# Side-chain edits in a nanobody against an Acetobacter Rha family regulator

This site on an Acetobacter Rha family transcriptional regulator poses a mixed chemical problem. Its helices and loops place hydrocarbon side chains beside charged groups and exposed backbone, so a binder must cover nonpolar surface without stranding polar atoms away from water.

Target sequence: MSVACSIIDGLGGTRPAAKQFGLPPSTVQSWKKSGFIPVTRILLVEKITGIPREELRPDLFSRTTQETQG

Starting nanobody (VHH) sequence: QVQLVESGGGLAQAGGSLRLSCAASGRISDDTPFAWFRQPPGKEREFVAAGNWDLGITYYADSVKGRFTISRDNAKNTVYLQMNSLKPEDTAVYYCAALVYDPDDPDGYYRYWGQGTQVTVSS

Co-folded model of the target and the binder:
């Protein structure tokens, strides 16, 4: 299960997650289909969930990256 | 502005349990997300668990799912990590972190870290 699927399922599925993020359900469903959260949404998801960007997109962020202000 | 102090670490046997605490002070609200990280000896710091109890969200790294539970007592502004079925691979310094919104920047936030607490699990 991808990180995107795990997060969305943990929020109660596509519609509840979309409500929490303030986004259309179709947008959030596209993350489940692709298996990743787009880079333009990483900070939104991090600040709402507390899951660090390094977990959300390990291909884009290194665990050795210093803490950043969003 | 925000101080985080971890406690509850120590020595445990494999299969045992420990409960870590993270006492938060300063500008903390019910919707502040918290996370636990750990740094095993000689390795990079890694994510363990996160929660936002205002939204009903908890999330766990695969390596701890089913064994660890993150929770919060809002009356005490304290976040816990209940660690069950401990393994030697869980040996690490455990850090608490909180994401606090910057009141002067609607898109900005700060991540605050505690000093860490050592957990050692012997086989």
């Amino acid at each position: 299960m991808s990180v995107a699927c795990s997060i969305i399922d943990g929020l109660g599925g596509t519609r509840p997650a979309a409500k929490q993020f303030g986004l259309p359900p179709s947008t959030v469903q596209s993350w489940k289909k692709s298996g990743f959260i787009p880079v333009t949404r990483i900070l939104l998801v991090e600040k709402i969930t507390g899951i660090p960007r390094e977990e959300l997109r390990p291909d884009l962020f290194s665990r050795t990256t210093q803490e950043t202000q969003g | 502005q925000v101080q985080l102090v971890e406690s509850g670490g120590g020595l445990a046997q494999a299969g045992g349990s420990l409960r870590l605490s993270c006492a938060a002070s300063g500008r903390i609200s019910d919707d502040t997300p918290f996370a636990w990280f750990r740094q095993p000896p000689g390795k990079e710091r890694e994510f363990v668990a996160a929660g936002n109890w205002d939204l009903g969200i908890t999330y766990y790294a695969d390596s701890v799912k089913g064994r660890f539970t993150i929770s919060r007592d809002n009356a005490k502004n304290t976040v816990y990590l209940q660690m069950n079925s401990l393994k030697p691979e869980d040996t690490a310094v455990y850090y608490c972190a909180a994401l606090v919104y910057d009141p002067d920047d609607p898109d900005g936030y700060y991540r605050y870290w505690g000093q860490g607490t050592q957990v050692t699990v012997s086989s």

All structures are computer models, and effects on binding are predicted from them rather than measured. Numbering runs sequentially along each chain and follows no antibody scheme. Edited residues always belong to the binder, whose recognition loops are CDR1, CDR2 and CDR3. The starting design is the first running best.

## 1. Isoleucine in place of Leu99

Leu99, in CDR3, rests against target Glu46. Predicted binding by the isoleucine variant surpasses that of the running best, and the edit is kept. Ile99 reaches target Lys47 as well as Glu46, although binder Pro33 loses contact with target Gly50. Branching nearer the backbone probably fits the hydrocarbon stems of these charged residues better.

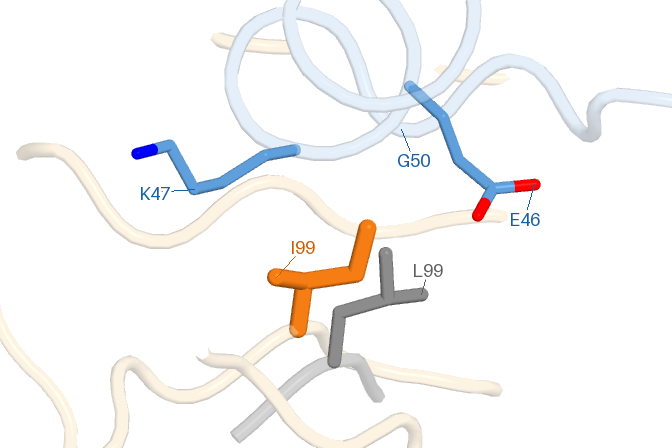
Isoleucine (orange) in place of Leu99 (gray), with target Glu46, Lys47 and Gly50 (blue). Dashes in these pictures mark polar contacts in a single prediction; the description keeps to bonds found in a majority of the models.

## 2. Tyrosine in place of Ala50

Ala50, in CDR2, lies against target Gly50 and Ile51. Tyrosine here, compared with the running best, produces far looser predicted binding. The model finds no reliable placement for the variant, plausibly because a ring cannot fit where a methyl group meets the target backbone.

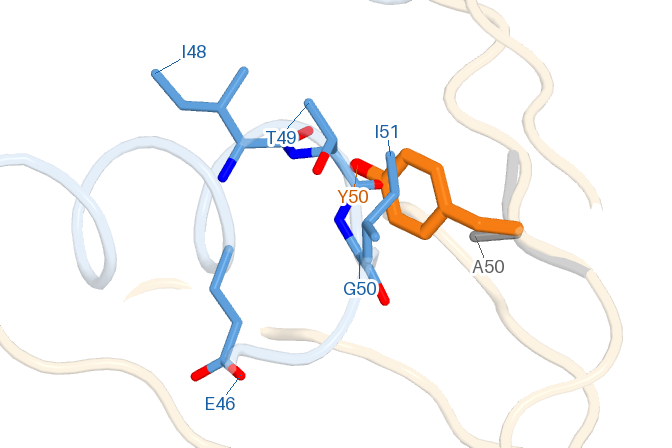
Tyrosine in place of Ala50, overlaid on the earlier pose near target Thr49, Gly50 and Ile51.

## 3. Aspartate in place of Gly56

Gly56, in CDR2, only grazes target Gly10. Computed binding strength for the aspartate variant seems level with the running best, and glycine stays. Asp56 finds no lasting partner, while the binder shifts and its Ile57 meets target Gln20. The added charge apparently sits outside the interface.

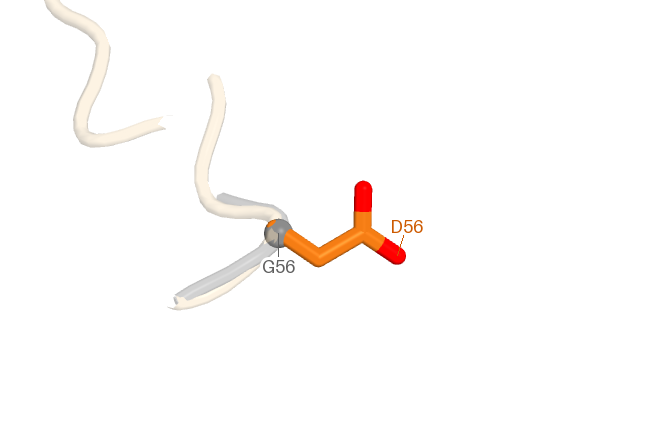
Aspartate in place of Gly56, with the old binder overlaid on the new pose and no target residue near enough to draw.

## 4. Glutamine in place of Pro33

Pro33, in CDR1, touches target Thr49. Predicted binding by the glutamine variant trails far behind that of the running best. No dependable complex emerges. The longer polar side chain may crowd the target, or the loop may need proline's rigidity.

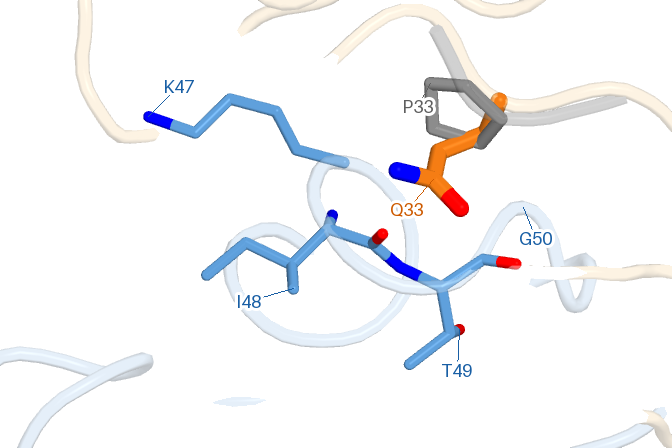
Glutamine in place of Pro33, overlaid on the earlier pose beside target Lys47 through Gly50.

## 5. Serine in place of Tyr59

Tyr59, in CDR2, covers target Ser6 and Ile51. Relative to the running best, serine produces much looser modelled binding. The binder's position becomes uncertain. Serine offers a hydroxyl but lacks the ring, suggesting that tyrosine's reach and nonpolar surface matter.

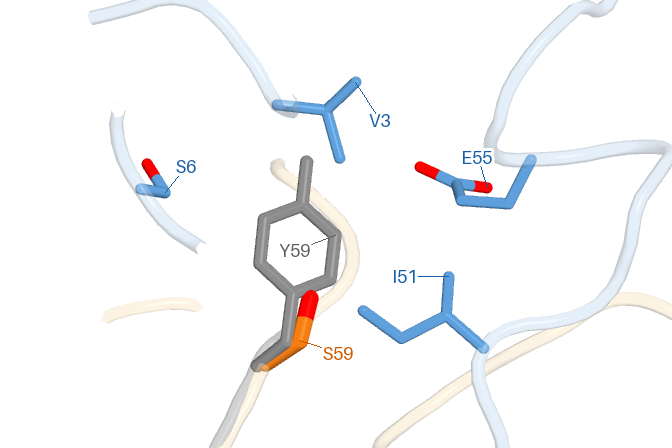
Serine in place of Tyr59, overlaid on the earlier pose near target Val3, Ser6, Ile51 and Glu55.

## 6. Methionine in place of Ile57, phenylalanine in place of Ile99, histidine in place of Arg111

Ile57, in CDR2, touches target Leu11, and Ile99 touches target Glu46 and Lys47. Arg111, in CDR3, forms a salt bridge with target Glu46 and a hydrogen bond to the backbone of target Gly50. Predicted binding strength for this variant seems far lower than for the running best. It has no trustworthy docking arrangement. Crowding at position 99 or a lost salt bridge could contribute, but this variant cannot separate the edits.

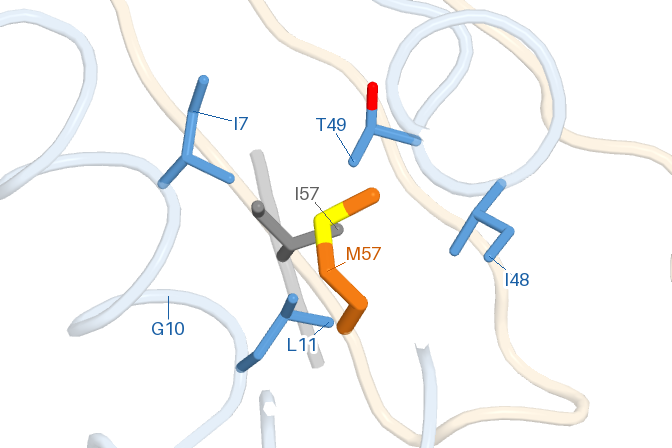
Methionine in place of Ile57, with target Ile7, Leu11 and Thr49.

## 7. Valine in place of Ala35, glutamate in place of Leu55, glycine in place of Ile57

Ala35, in CDR1, brushes target Gly50. In CDR2, Leu55 contacts target Leu11 and Gln20, and Ile57 also meets Leu11. Modelled binding by this variant falls far short of that of the running best. Its orientation is unresolved. Stripping hydrophobic cover from target Leu11 and adding a charge nearby is a plausible cause, though no single edit can be blamed.

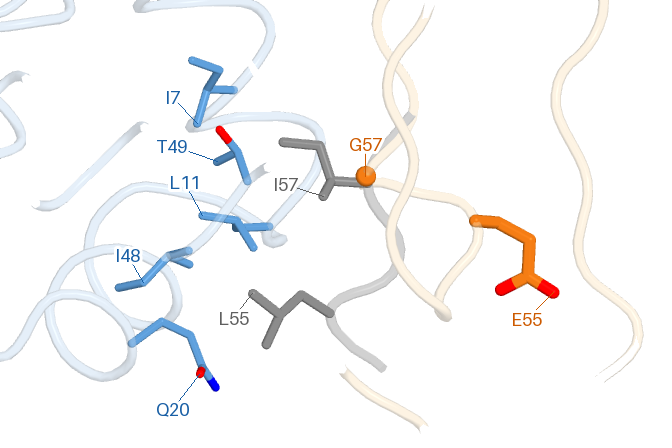
Glutamate in place of Leu55 and glycine in place of Ile57, overlaid on the earlier pose near target Ile7, Leu11 and Gln20.

## 8. Glutamate in place of Asn52

Asn52, in CDR2, hydrogen-bonds to the backbone of target Ile48. Glutamate, compared with the running best, produces far looser predicted binding. The model cannot settle on a complex. Asparagine's amide probably donates a hydrogen bond to the backbone carbonyl, which a carboxylate cannot do.

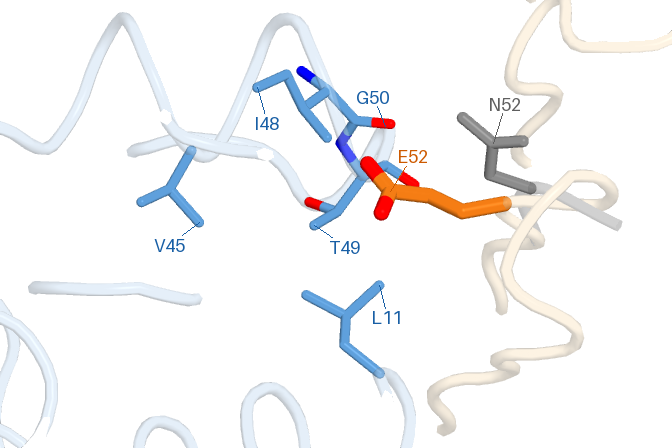
Glutamate in place of Asn52, overlaid on the earlier pose near target Leu11, Ile48 and Thr49.

## 9. Proline in place of Tyr59

Tyr59 still lies across target Ser6 and Ile51. Computed binding strength for the proline variant seems much lower than for the running best. No reliable placement results. As with serine, the missing ring is the likely cause, and proline may also distort the backbone.

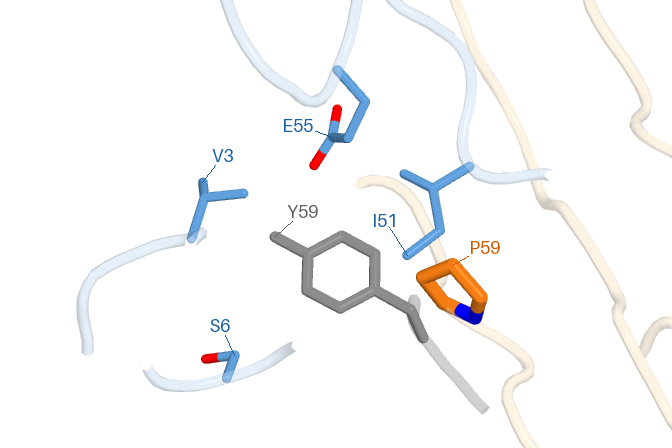
Proline in place of Tyr59, with target Val3, Ser6, Ile51 and Glu55.

## 10. Histidine in place of Arg111

Arg111, which pairs with target Glu46 and bonds to the backbone of target Gly50, is now edited alone. Predicted binding by the histidine variant trails that of the running best by a wide margin. The bound geometry is uncertain. Shorter and mostly neutral, histidine probably sustains neither interaction. This edit alone could account for the loss in variant 6, although that does not clear the other two.

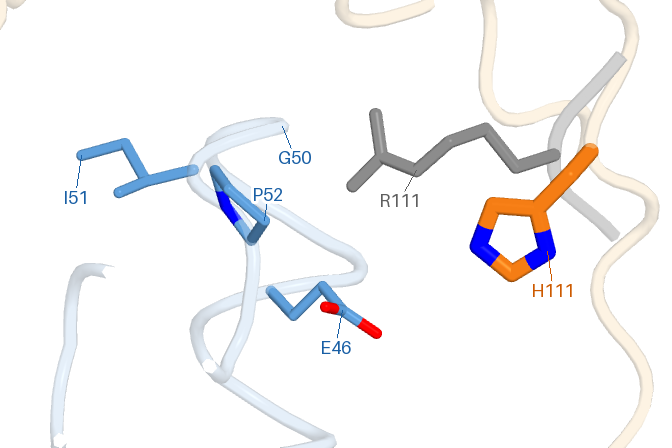
Histidine in place of Arg111, overlaid on the earlier pose near target Glu46, Gly50 and Pro52.

## 11. Isoleucine in place of Leu55

Leu55 sits against target Leu11 and Gln20. Isoleucine, compared with the running best, produces far tighter predicted binding and is carried forward with Ile99. Ile55 keeps both partners and adds target Ile48. Since the two side chains are isomers, the gain likely reflects a closer match of shape to this largely nonpolar patch.

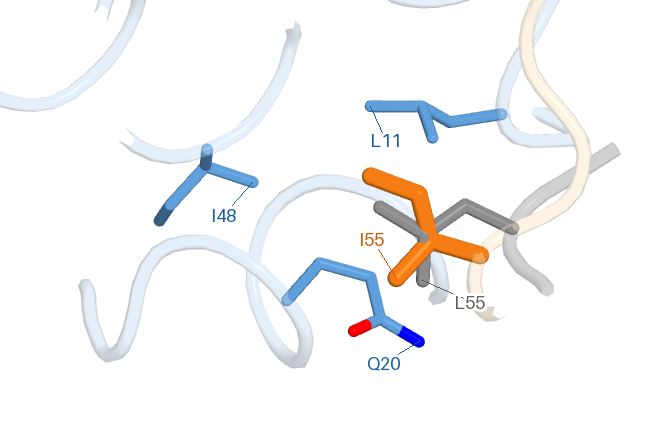
Isoleucine in place of Leu55, with target Leu11, Gln20 and Ile48.

## 12. Phenylalanine in place of Tyr109

Tyr109, in CDR3, lies along target Leu43, Glu46 and Lys47, hydrogen-bonding to Glu46 and the Leu43 backbone. Modelled binding strength for the phenylalanine variant seems level with the running best, so the edit is not adopted. Phe109 retains the ring contacts without the hydrogen bonds, and binder Pro33 loses contact with target Thr49. The hydroxyl apparently adds little, perhaps because its bonds merely replace those to water.

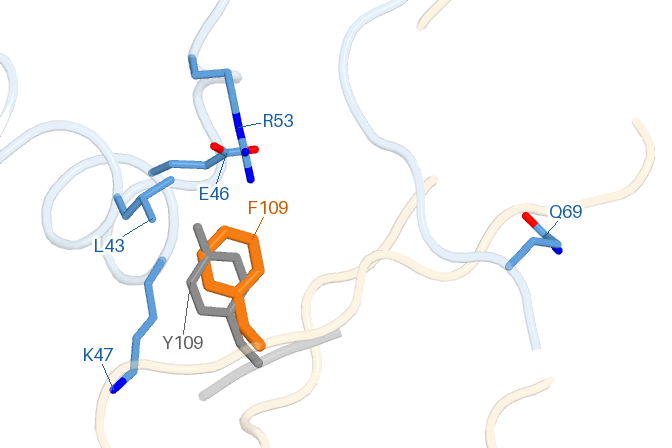
Phenylalanine in place of Tyr109, with target Leu43, Glu46 and Lys47.

## 13. Tyrosine in place of Asp102

Asp102, in CDR3, has no persistent contact with the target. Predicted binding by the tyrosine variant falls far below that of the running best. Tyr102 also lacks a partner, but binder Tyr101 and Pro106 lose hydrogen bonds to target Lys47, and binder Arg111 approaches the like charge of target Arg53. Binder Tyr109 gains a hydrogen bond to that arginine, and binder Pro33 meets target Gly50. Direct contacts at position 102 do not explain the loss; aspartate may help shape the loop.

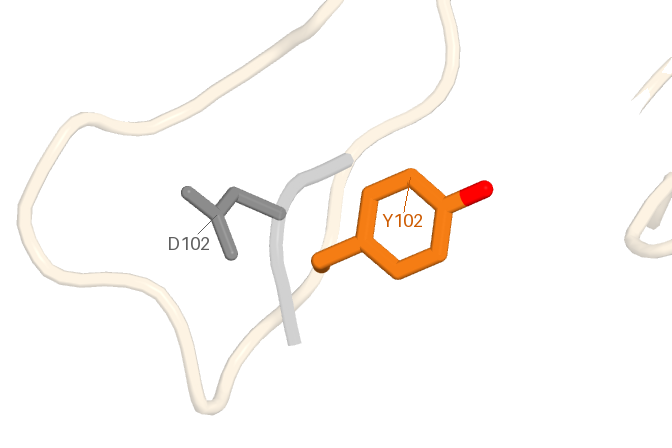
Tyrosine in place of Asp102, with no target residue near enough to draw.

## 14. Phenylalanine in place of Ile57, valine in place of Tyr101, phenylalanine in place of Tyr109

Ile57 touches target Ile7 and Leu11. Tyr101, in CDR3, leans on target Lys47 and hydrogen-bonds to its backbone, while Tyr109 engages target Leu43, Glu46 and Lys47. Together these edits produce tighter predicted binding than the running best, and all are kept.

Phe57 spreads across target Ile7, Gly10, Leu11, Thr49 and Ile51. Val101 and Phe109 keep their predecessors' packing but not their hydrogen bonds. Binder Phe47 gains target Ile51, whereas binder Pro33, Ile55 and Tyr59 lose contact with target Thr49, Ile48 and Val3, respectively. Broader nonpolar coverage may explain the gain. Phe109 alone is neutral, but the roles of Phe57 and Val101 are not isolated.

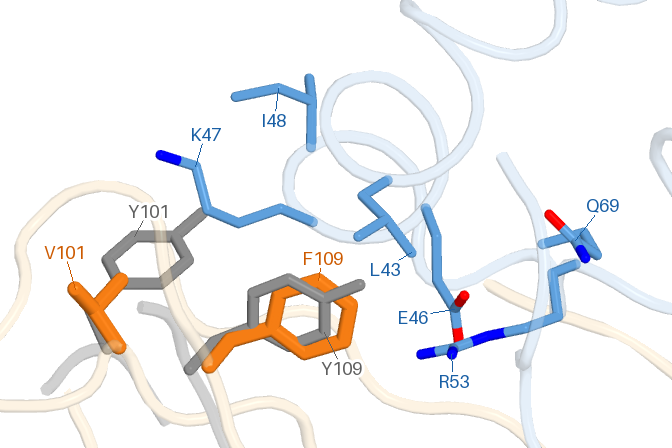
Phenylalanine in place of Tyr109 and valine in place of Tyr101, with target Leu43, Glu46, Lys47 and Ile48.

## 15. Glycine in place of Pro33

Pro33 now only skims target Lys47 through Gly50. Computed binding strength for the glycine variant seems lower than for the running best. Gly33 makes no lasting contact, and binder Ile99 loses target Glu46, though binder Ile55 regains target Ile48. Because both glycine and the larger glutamine fare worse, proline's restraint on the loop probably matters.

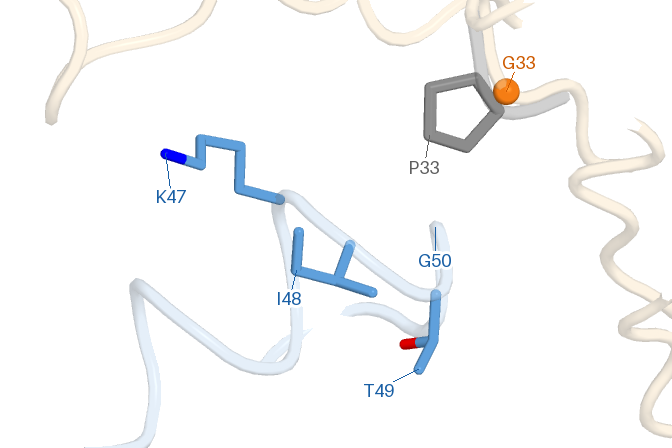
Glycine in place of Pro33, with target Lys47 through Gly50.

## 16. Leucine in place of Arg111

Arg111 still holds target Glu46 and the backbone of target Gly50. Predicted binding by the leucine variant trails that of the running best. Leu111 loses both interactions and merely brushes target Gln66 and Thr68. Binder Glu44 and Ile99 lose target Arg63 and Lys47, respectively, while binder Pro33 and Trp113 gain target Gly50 and Gln66. As with histidine, the likely deficit is a long, positively charged hydrogen-bond donor.

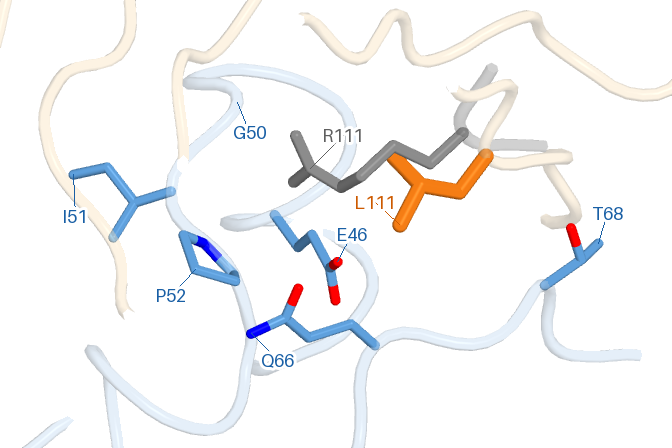
Leucine in place of Arg111, with target Glu46, Gly50, Gln66 and Thr68.

## The resulting design and the target's preferences

Variant 14 is the overall best, carrying Ile55, Phe57, Ile99, Val101 and Phe109. Its interface is modelled with confidence, and its predicted binding is far stronger than that of the starting design.

Final sequence: QVQLVESGGGLAQAGGSLRLSCAASGRISDDTPFAWFRQPPGKEREFVAAGNWDIGFTYYADSVKGRFTISRDNAKNTVYLQMNSLKPEDTAVYYCAAIVVDPDDPDGFYRYWGQGTQVTVSS

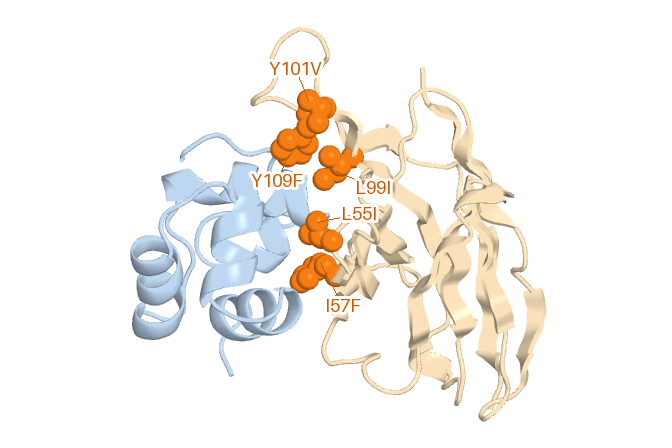
The final complex, with the target pale blue, the binder pale orange and side chains that differ from the start as orange spheres.

The predictions favor well-fitted hydrophobic side chains in CDR2: isoleucine at 55 against target Leu11, tyrosine at 59 over target Ser6, Ile7 and Ile51, and, as part of a combined edit, phenylalanine at 57 between them. In CDR3, they favor isoleucine at 99 against target Glu46 and Lys47, and accept valine at 101 and a ring without a hydroxyl at 109. The binder's framework residues Phe37 and Phe47 cover target Pro52, and its Glu44 meets target Arg63, but these positions are untested.

Among the binder's polar groups, the predictions favor the Asn52 amide at the backbone of target Ile48 and the Arg111 charge at target Glu46. They disfavor bulk at binder position 50, an acid at 52, loss of the ring at 59 and a neutral residue at 111. They also favor retaining binder Pro33 and Asp102, which may support loop shape despite making little or no contact with the target.